Student: The target is a DUF1499 domain-containing protein from Actinomycetes: MGSSATTTIDLAVTPDRAVAAVQRVVADNRFTPGEPSPDGHVVAFRTRKTMLSWELDAVATVTEAGAGSRVELTVDTAPGRPKALLDGKKNRKSVEKLAAQVEAAATA

The starting nanobody, numbered sequentially along its chain, is: QVQLVESGGGLVQPGGSLRLSCAASGFFFSLLGFYWVRQAPGKGPEWLSHMNFDGSTIKYTDSVKGRFTISRDNAKNTLYLQMNSLKPDDTAVYYCVANYPGASTNQYWGQGTQVTVSS

Backbone model:
């Protein structure tokens, strides 16, 4: 009964451009960025509370994949927030929505 | 700034117990996976235990299995290592090591805490 959700997307852009796409999604949604990673390819952030969901802690890890890049996104309900029985399903939908936003930002 | 700080080391007699702590700051702690690593004088690092971020995978090396227990408290942003039945061979500096999912090349290390097991 885990509340976390993970998805992976492959992008036709370089790792640096994939990172920029993730950072664009964070900025456009006014999410709270975490501390920068040493090589810049791990982007951590906290989403915003909505009427339907608590904040999520999120991390995007970007690696090389062939001529492009791979983004692994993981989310979980932020610490100290009420946990619900269906958090896993909600968080699955949230991570898929974030992945779609990242993919759109990378192709724009 | 991100930081990992180990504590709880010290001098203990053989057969004794210690609990090590690793306090994390500046991270989204619940998304961190962790390792405990020790380095004895004149030896290379020994990777003792691993816990992934949601606790669904917990592993131990054979030398500590059954004696050491890794655990975490996400509300306190703290990782633990309970060490029982300590032996002189457990004498080492103990480090916590953290990484986010998929980020094996972006490991964060603490400063270490000394454990000395001696009569």
């Amino acid at each position: 009964m885990g509340s976390s959700a993970t998805t992976t997307i492959d992008l036709a852009v370089t790792p640096d451009r994939a990172v920029a796409a993730v950072q664009r999604v964070v900025a456009d949604n006014r999410f709270t960025p975490g501390e920068p990673s040493p090589d810049g390819h791990v982007v951590a952030f906290r989403t915003r509370k909505t009427m339907l969901s608590w904040e999520l802690d999120a991390v995007a890890t970007v690696t090389e994949a062939g001529a492009g890049s791979r983004v692994e996104l993981t989310v979980d309900t932020a610490p100290g927030r009420p946990k619900a029985l269906l958090d896993g399903k909600k968080n699955r939908k949230s991570v898929e929505k974030l992945a779609a936003q990242v993919e759109a930002a990378a192709t724009a | 700034q991100v930081q990992l700080v180990e504590s709880g080391g010290g001098l203990v007699q053989p057969g004794g117990s210690l609990r090590l702590s690793c306090a994390a700051s500046g991270f989204f702690f619940s998304l961190l996976g962790f390792y405990w690593v020790r380095q004895a004088p004149g030896k290379g690092p020994e990777w003792l235990s691993h816990m992934n971020f949601d606790g669904s995978t917990i592993k131990y090396t054979d030398s500590v299995k059954g004696r050491f227990t890794i655990s975490r408290d996400n509300a306190k942003n703290t990782l633990y290592l309970q060490m029982n039945s300590l032996k002189p061979d457990d004498t080492a500096v103990y480090y916590c090591v953290a990484n986010y999912p998929g980020a094996s090349t972006n490991q964060y290390w603490g400063q270490g805490t000394q454990v000395t097991v001696s009569s």

Tutor: Nothing here is measured in a lab; every structure and every effect on binding is a computer prediction.

Student: How does the nanobody with Phe28 to Glu and Tyr108 to Ile stack up against the starting design, our first template?

Tutor: Far behind it in predicted binding. In the template, Phe28 of CDR1 lies against the target's Gly34, Ala44, Phe45, Arg46 and Asp57, while Tyr108 of CDR3 rests on target Pro38. The mutant has no reliable docking position. Losing both rings probably costs packing, and Glu might also be repelled by Asp57.

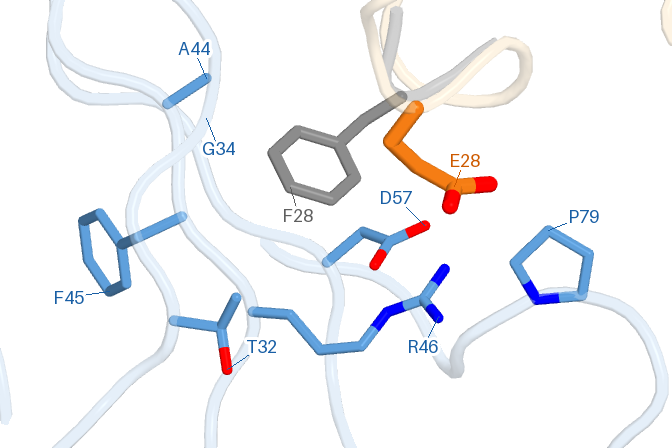
Phe28 to Glu, overlaid on the template's pose near target Ala44, Phe45, Arg46 and Asp57, with the old side chain gray, the new one orange and the target blue. Only one of the repeated predictions is pictured each time, with dashes for its possible hydrogen bonds; a bond that most other predictions lack is treated as absent in the text.

Student: How would you categorise Pro101 to Tyr with Gly102 to Tyr?

Tutor: Strongly affinity-reducing, by prediction. In CDR3, Pro101 nestles against target Val59 and Thr74, and its backbone hydrogen-bonds to target Thr61. Gly102 only grazes the target. No trustworthy complex emerges, perhaps because two large rings crowd this turn or change its shape.

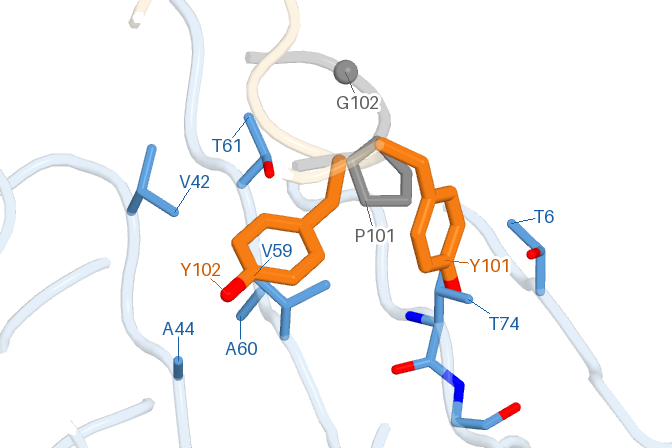
Pro101 to Tyr and Gly102 to Tyr, overlaid on the template's pose near target Val59, Thr61 and Thr74.

Student: Would Ser30 to Arg with Ser104 to Arg bind better or worse?

Tutor: Better, as modelled, so this mutant becomes the template. Ser30 in CDR1 only brushes target Asp57 and Pro79, whereas Arg30 reaches far enough to hydrogen-bond to the backbone of target Thr77, despite the like charge of target Lys83 nearby. Position 104 in CDR3 has no lasting contact either way. The new bond is a plausible cause, but neither substitution appears alone.

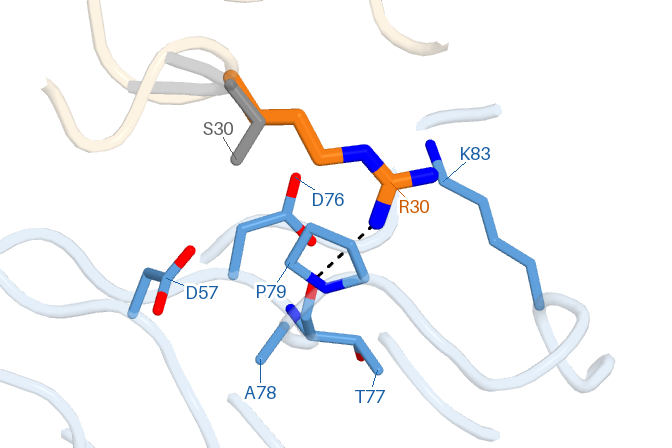
Ser30 to Arg beside target Asp57, Thr77, Pro79 and Lys83.

Student: What do Tyr100 to His and Pro101 to Gln do to binding?

Tutor: They sharply erode predicted binding. Tyr100 in CDR3 covers target Val42, Ala44 and Val59, a hydrophobic patch on the strands, and Pro101 shares Val59. The mutant cannot be placed with confidence. More polar side chains may be a poor cover for that patch.

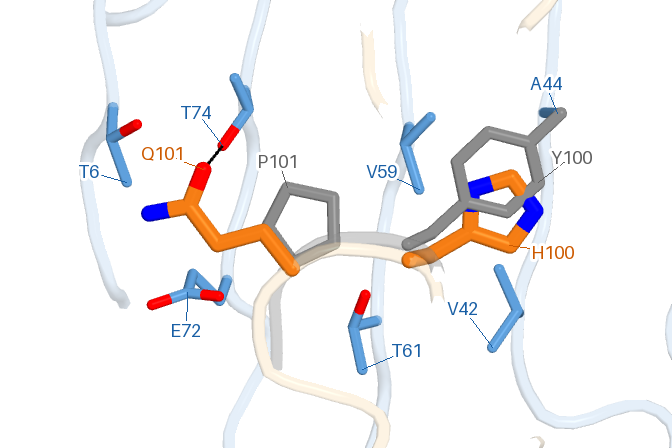
Tyr100 to His and Pro101 to Gln near target Val42, Ala44, Val59 and Thr74.

Student: Would you keep or drop Tyr100 to Phe with Ala103 to Ile?

Tutor: Drop it; predicted binding suffers badly, and the pose is uncertain. Phe retains the ring and lacks only the hydroxyl, while Ile adds bulk where Ala103 just skims target Val42 and Thr61. The hydroxyl may matter, or Ile may crowd CDR3; the contacts don't settle it.

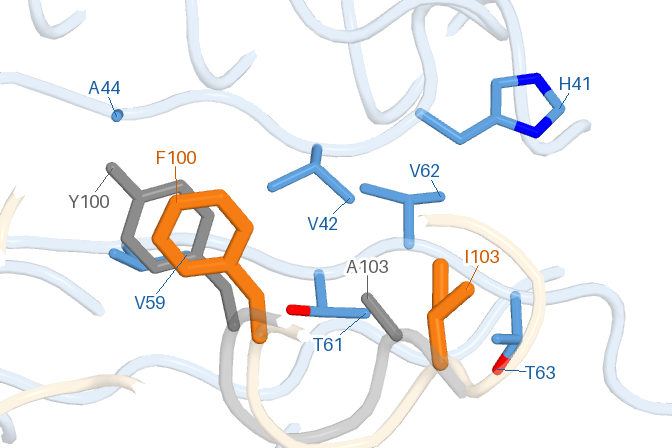
Tyr100 to Phe and Ala103 to Ile near target Val42, Ala44, Val59 and Thr61.

Student: How does Leu31 to Ile compare with the template?

Tutor: It falls far behind in predicted binding, with no dependable pose. Leu31 in CDR1 sits against target Asp57, Ala58 and Val59. Ile is the same size but branches closer to the backbone, so this lone substitution suggests that shape matters here beyond hydrophobicity.

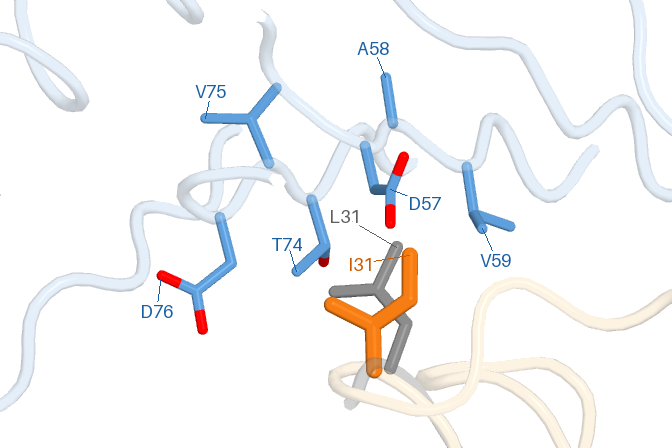
Leu31 to Ile beside target Asp57, Ala58 and Val59.

Student: What category fits Leu31 to Ile combined with Ala103 to Val?

Tutor: Strongly affinity-reducing in the prediction, again without a convincing complex. Val, at the edge of target Val42 and Thr61, brings no rescue. Ile31 alone is enough for such a drop, so we learn little about position 103.

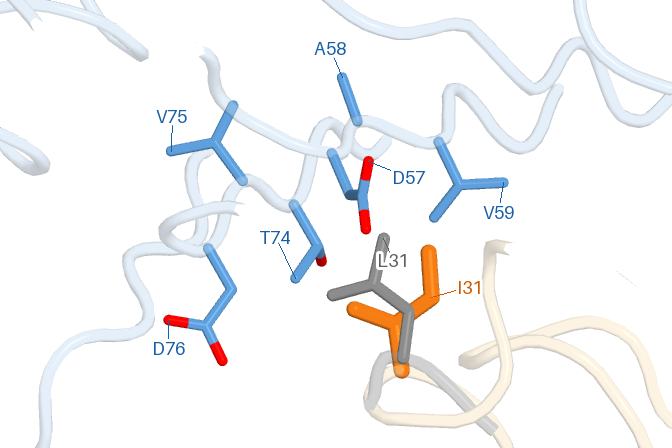
Leu31 to Ile in the double mutant, near target Asp57, Ala58 and Val59.

Student: Is Tyr100 to Ala with Asn106 to Ser better or worse than the template?

Tutor: Much worse, by prediction, and its placement is unresolved. In the template, Asn106 of CDR3 hydrogen-bonds to target Asp39 and touches target Pro38 and Val42. Ser may be too short to do likewise, and Ala100 would leave much of the hydrophobic patch uncovered.

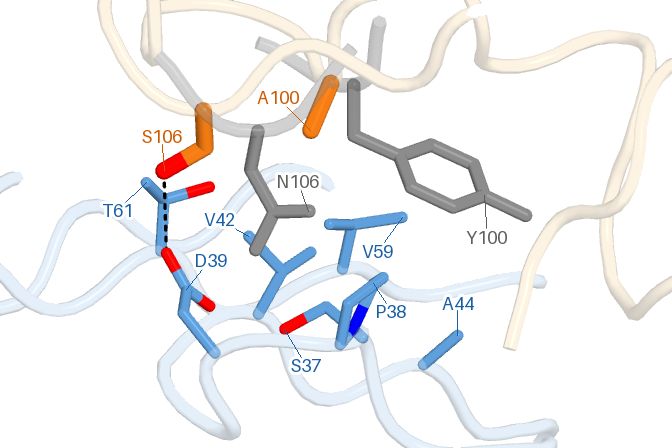
Tyr100 to Ala and Asn106 to Ser near target Pro38, Asp39, Val42 and Val59.

Student: Briefly, how do Arg30 to Met and Asn106 to Phe change binding?

Tutor: They weaken it in the model. Met30 lies along target Asp76, Thr77, Ala78 and Pro79 but lacks Arg's hydrogen bond to the Thr77 backbone. Phe106 still touches target Pro38 but gives up Val42 and the bond to Asp39. Nonpolar contact seems not to repay the lost hydrogen bonds.

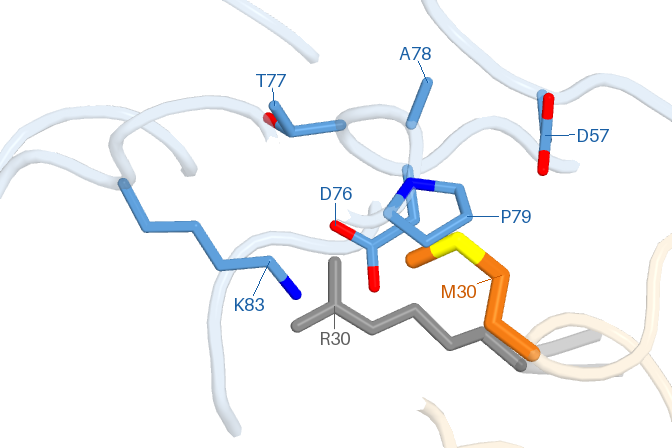
Arg30 to Met beside target Asp76, Thr77, Ala78 and Pro79.

Student: Keep or drop Gly26 to Asn with Pro101 to Ser?

Tutor: Drop it; computed binding falls steeply. Asn26 in CDR1 settles against target Glu35, which Gly hardly touches. Ser101 keeps the backbone bond to target Thr61 but loses the packing on Val59 and Thr74. Elsewhere, binder Arg30 gains a salt bridge to target Asp76, and binder Asn106 a bond to the target's Asp39 backbone. Those gains fail to compensate, perhaps for the lost packing or for the loss of glycine's flexibility.

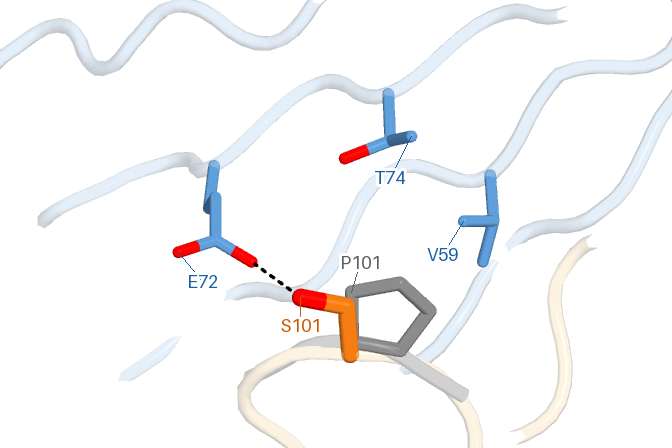
Pro101 to Ser near target Val59, Glu72 and Thr74.

Student: Where does Tyr100 to Thr with Tyr108 to Trp stand against the template?

Tutor: Far behind in predicted binding, with no credible pose. Thr probably cannot span target Val42, Ala44 and Val59 as Tyr does. Trp enlarges the ring that meets target Pro38, but its own effect is hidden in the pair.

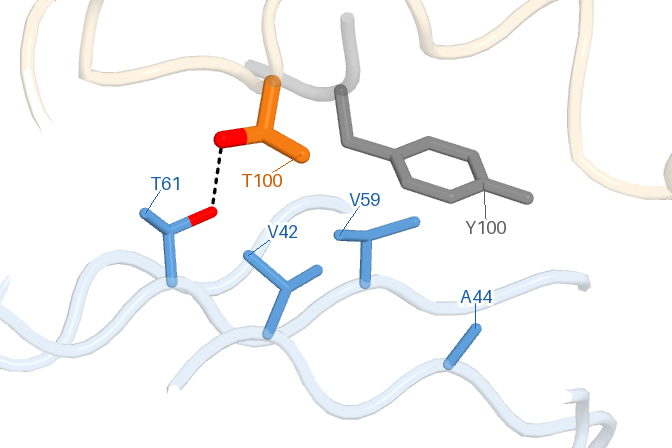
Tyr100 to Thr near target Val42, Ala44 and Val59.

Student: How would you classify Pro101 to Ala?

Tutor: Affinity-enhancing, as computed, and it is carried into the template. Ala101 lets go of target Val59 but keeps both the backbone bond to Thr61 and the packing on Thr74, which Ser loses. Binder Asn106 also gains a bond to the target's Asp39 backbone, though the Ser mutant has that too. A small nonpolar side chain seems to suit this spot, and removing proline's ring may let the loop settle.

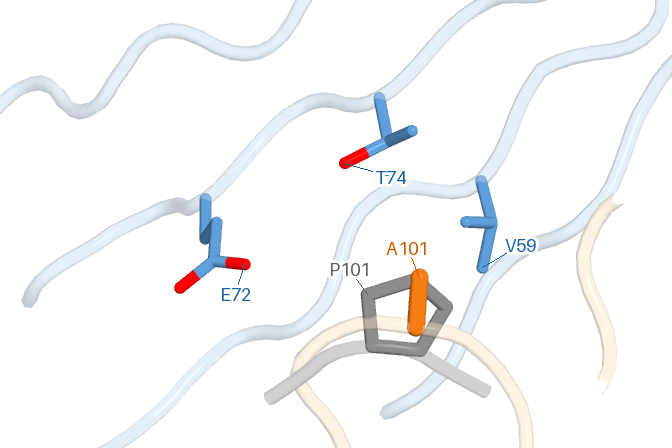
Pro101 to Ala near target Val59, Glu72 and Thr74.

Student: Would Phe28 to Tyr with Arg30 to Asn bind better or worse?

Tutor: Far worse, according to the model. Tyr28 keeps Phe's contacts and adds a hydrogen bond to the backbone of target Thr32. Asn30 retains the bond to the target's Thr77 backbone and lies against Asp57 and Pro79. These contacts don't explain the drop; an added hydrogen bond is no guarantee of a better design.

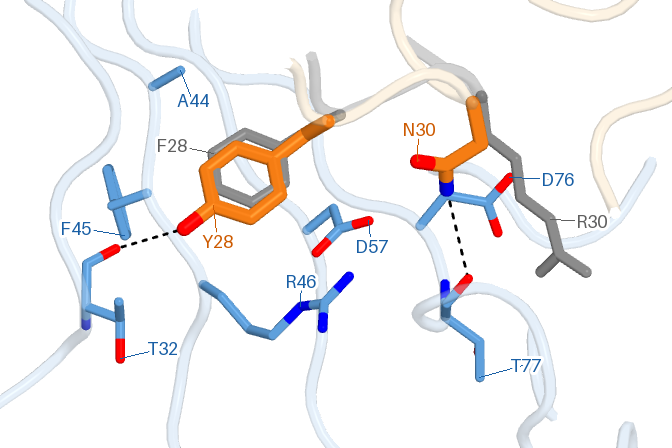
Phe28 to Tyr and Arg30 to Asn near target Thr32, Arg46, Asp57 and Thr77.

Student: In short, what do Phe53 to Glu and Asp54 to Asn do?

Tutor: They severely erode modelled binding. Phe53 in CDR2 leans on target Ser4 and Thr74, whereas Glu53 holds no stable contact. Position 54 only grazes Ser4 either way. Binder Ala103 gains contact with target Val42, but binder Asn106 loses its bond to the target's Asp39 backbone. The missing ring is the likeliest cause.

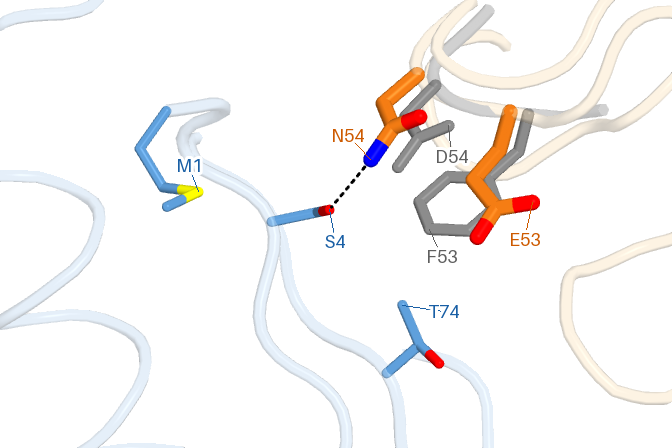
Phe53 to Glu and Asp54 to Asn near target Met1, Ser4 and Thr74.

Student: Would you keep Leu31 to Phe?

Tutor: No, drop it; expected binding suffers greatly, and no firm pose is found. Phe may be too bulky for the place Leu fills against target Asp57, Ala58 and Val59. Together with the Ile result, that points to a close steric fit.

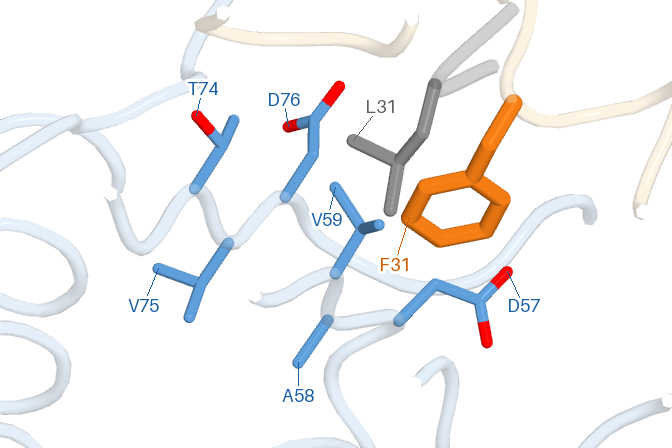
Leu31 to Phe beside target Asp57, Ala58 and Val59.

Student: How does Gly26 to His with Asn106 to Phe measure up?

Tutor: Far behind the template in the prediction, with its position on the target in doubt. Asn106 now hydrogen-bonds to both the side chain and backbone of target Asp39, and a Phe side chain cannot replace that chemistry. His26 adds bulk beside target Glu35 and may contribute too.

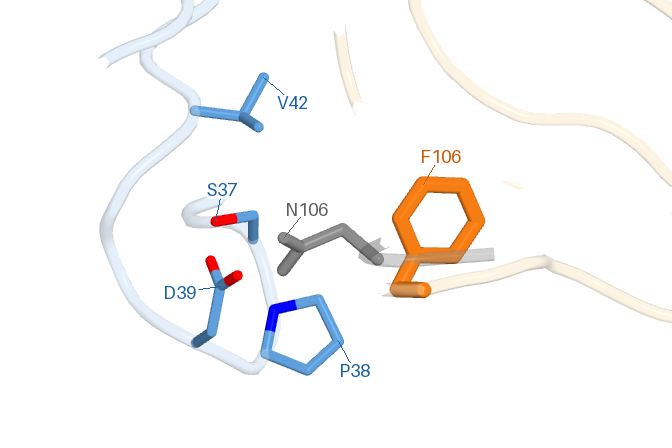
Asn106 to Phe near target Pro38, Asp39 and Val42.

Student: Which category do Asn52 to Ser and Gln107 to Lys fall into?

Tutor: Predicted to be affinity-enhancing, so both join the template. Neither position 52 in CDR2 nor 107 in CDR3 makes a persistent target contact before or after, so contacts don't account for the gain. An effect on loop shape or overall charge is possible.

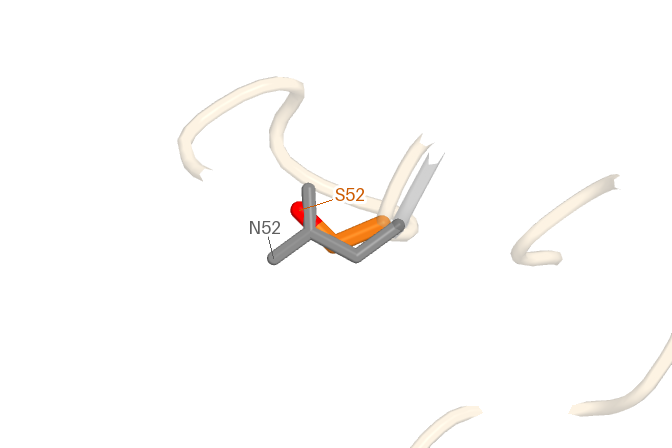
Asn52 to Ser, with no target residue close enough to be drawn.

Student: Better or worse with Gly26 to Thr and Phe28 to Tyr?

Tutor: Much worse in predicted binding, with no settled pose. Thr may restrict the backbone near target Glu35, and Tyr adds a hydroxyl to the ring lying on target Ala44, Phe45 and Arg46. Every mutant altered at 26 or 28 so far fares poorly, but always with a second substitution.

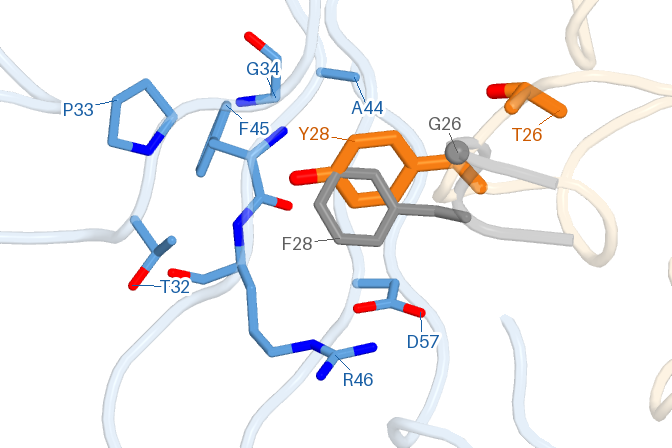
Gly26 to Thr and Phe28 to Tyr near target Thr32, Gly34, Phe45 and Arg46.

Student: Put simply, how do Phe28 to Asn and Tyr100 to Asn affect binding?

Tutor: They greatly erode predicted binding and leave the docking uncertain. Both rings share target Ala44 and cover neighbouring stretches of the strands. Two small polar amides probably cannot replace that broad packing.

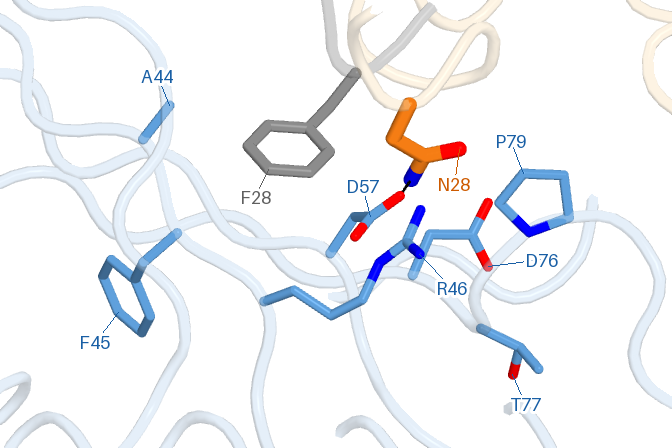
Phe28 to Asn near target Ala44, Phe45, Arg46 and Asp57.

Student: Which design comes out best overall?

Tutor: The one carrying Ser30 to Arg, Asn52 to Ser, Pro101 to Ala, Ser104 to Arg and Gln107 to Lys. It has a confidently modelled interface and is predicted to bind far better than the start: QVQLVESGGGLVQPGGSLRLSCAASGFFFRLLGFYWVRQAPGKGPEWLSHMSFDGSTIKYTDSVKGRFTISRDNAKNTLYLQMNSLKPDDTAVYYCVANYAGARTNKYWGQGTQVTVSS

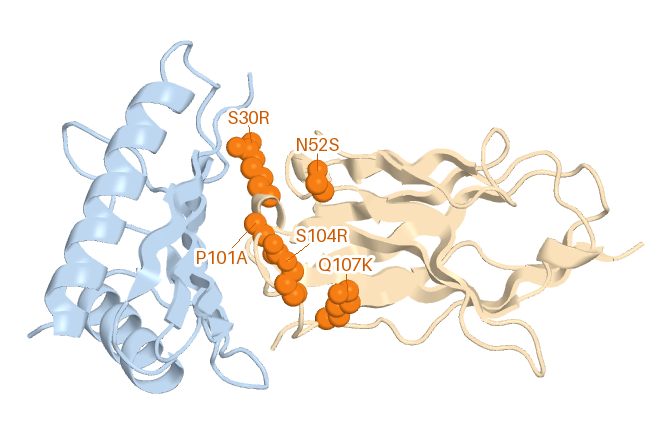
The whole final complex, with the target pale blue, the binder pale orange and side chains that differ from the start as orange spheres.

Student: So what does this target want from a binder?

Tutor: The predictions favor nonpolar packing across its strands: binder Phe28 over target Ala44, Phe45 and Arg46, Leu31 against Asp57 to Val59, Tyr100 over Val42, Ala44 and Val59, and Phe53 on Ser4 and Thr74. At binder position 101 they favor a small Ala, touching target Thr74 with its backbone bonded to Thr61.

Around that core, they favor hydrogen bonds from binder Arg30 to the target's Thr77 backbone and from binder Asn106 to target Asp39. Binder Tyr108 rests on target Pro38, and binder Gln1 and Val2 meet target Glu35. Ser52, Arg104 and Lys107 come with improved mutants but have no clear contact role.

They disfavor replacing the core aromatics, even with close relatives, adding bulk at binder positions 26 or 101 to 103, and trading the hydrogen-bonding side chains for hydrophobic ones. Most of those warnings rest on paired substitutions; the firmest, from single ones, is to avoid Ile or Phe in place of Leu31.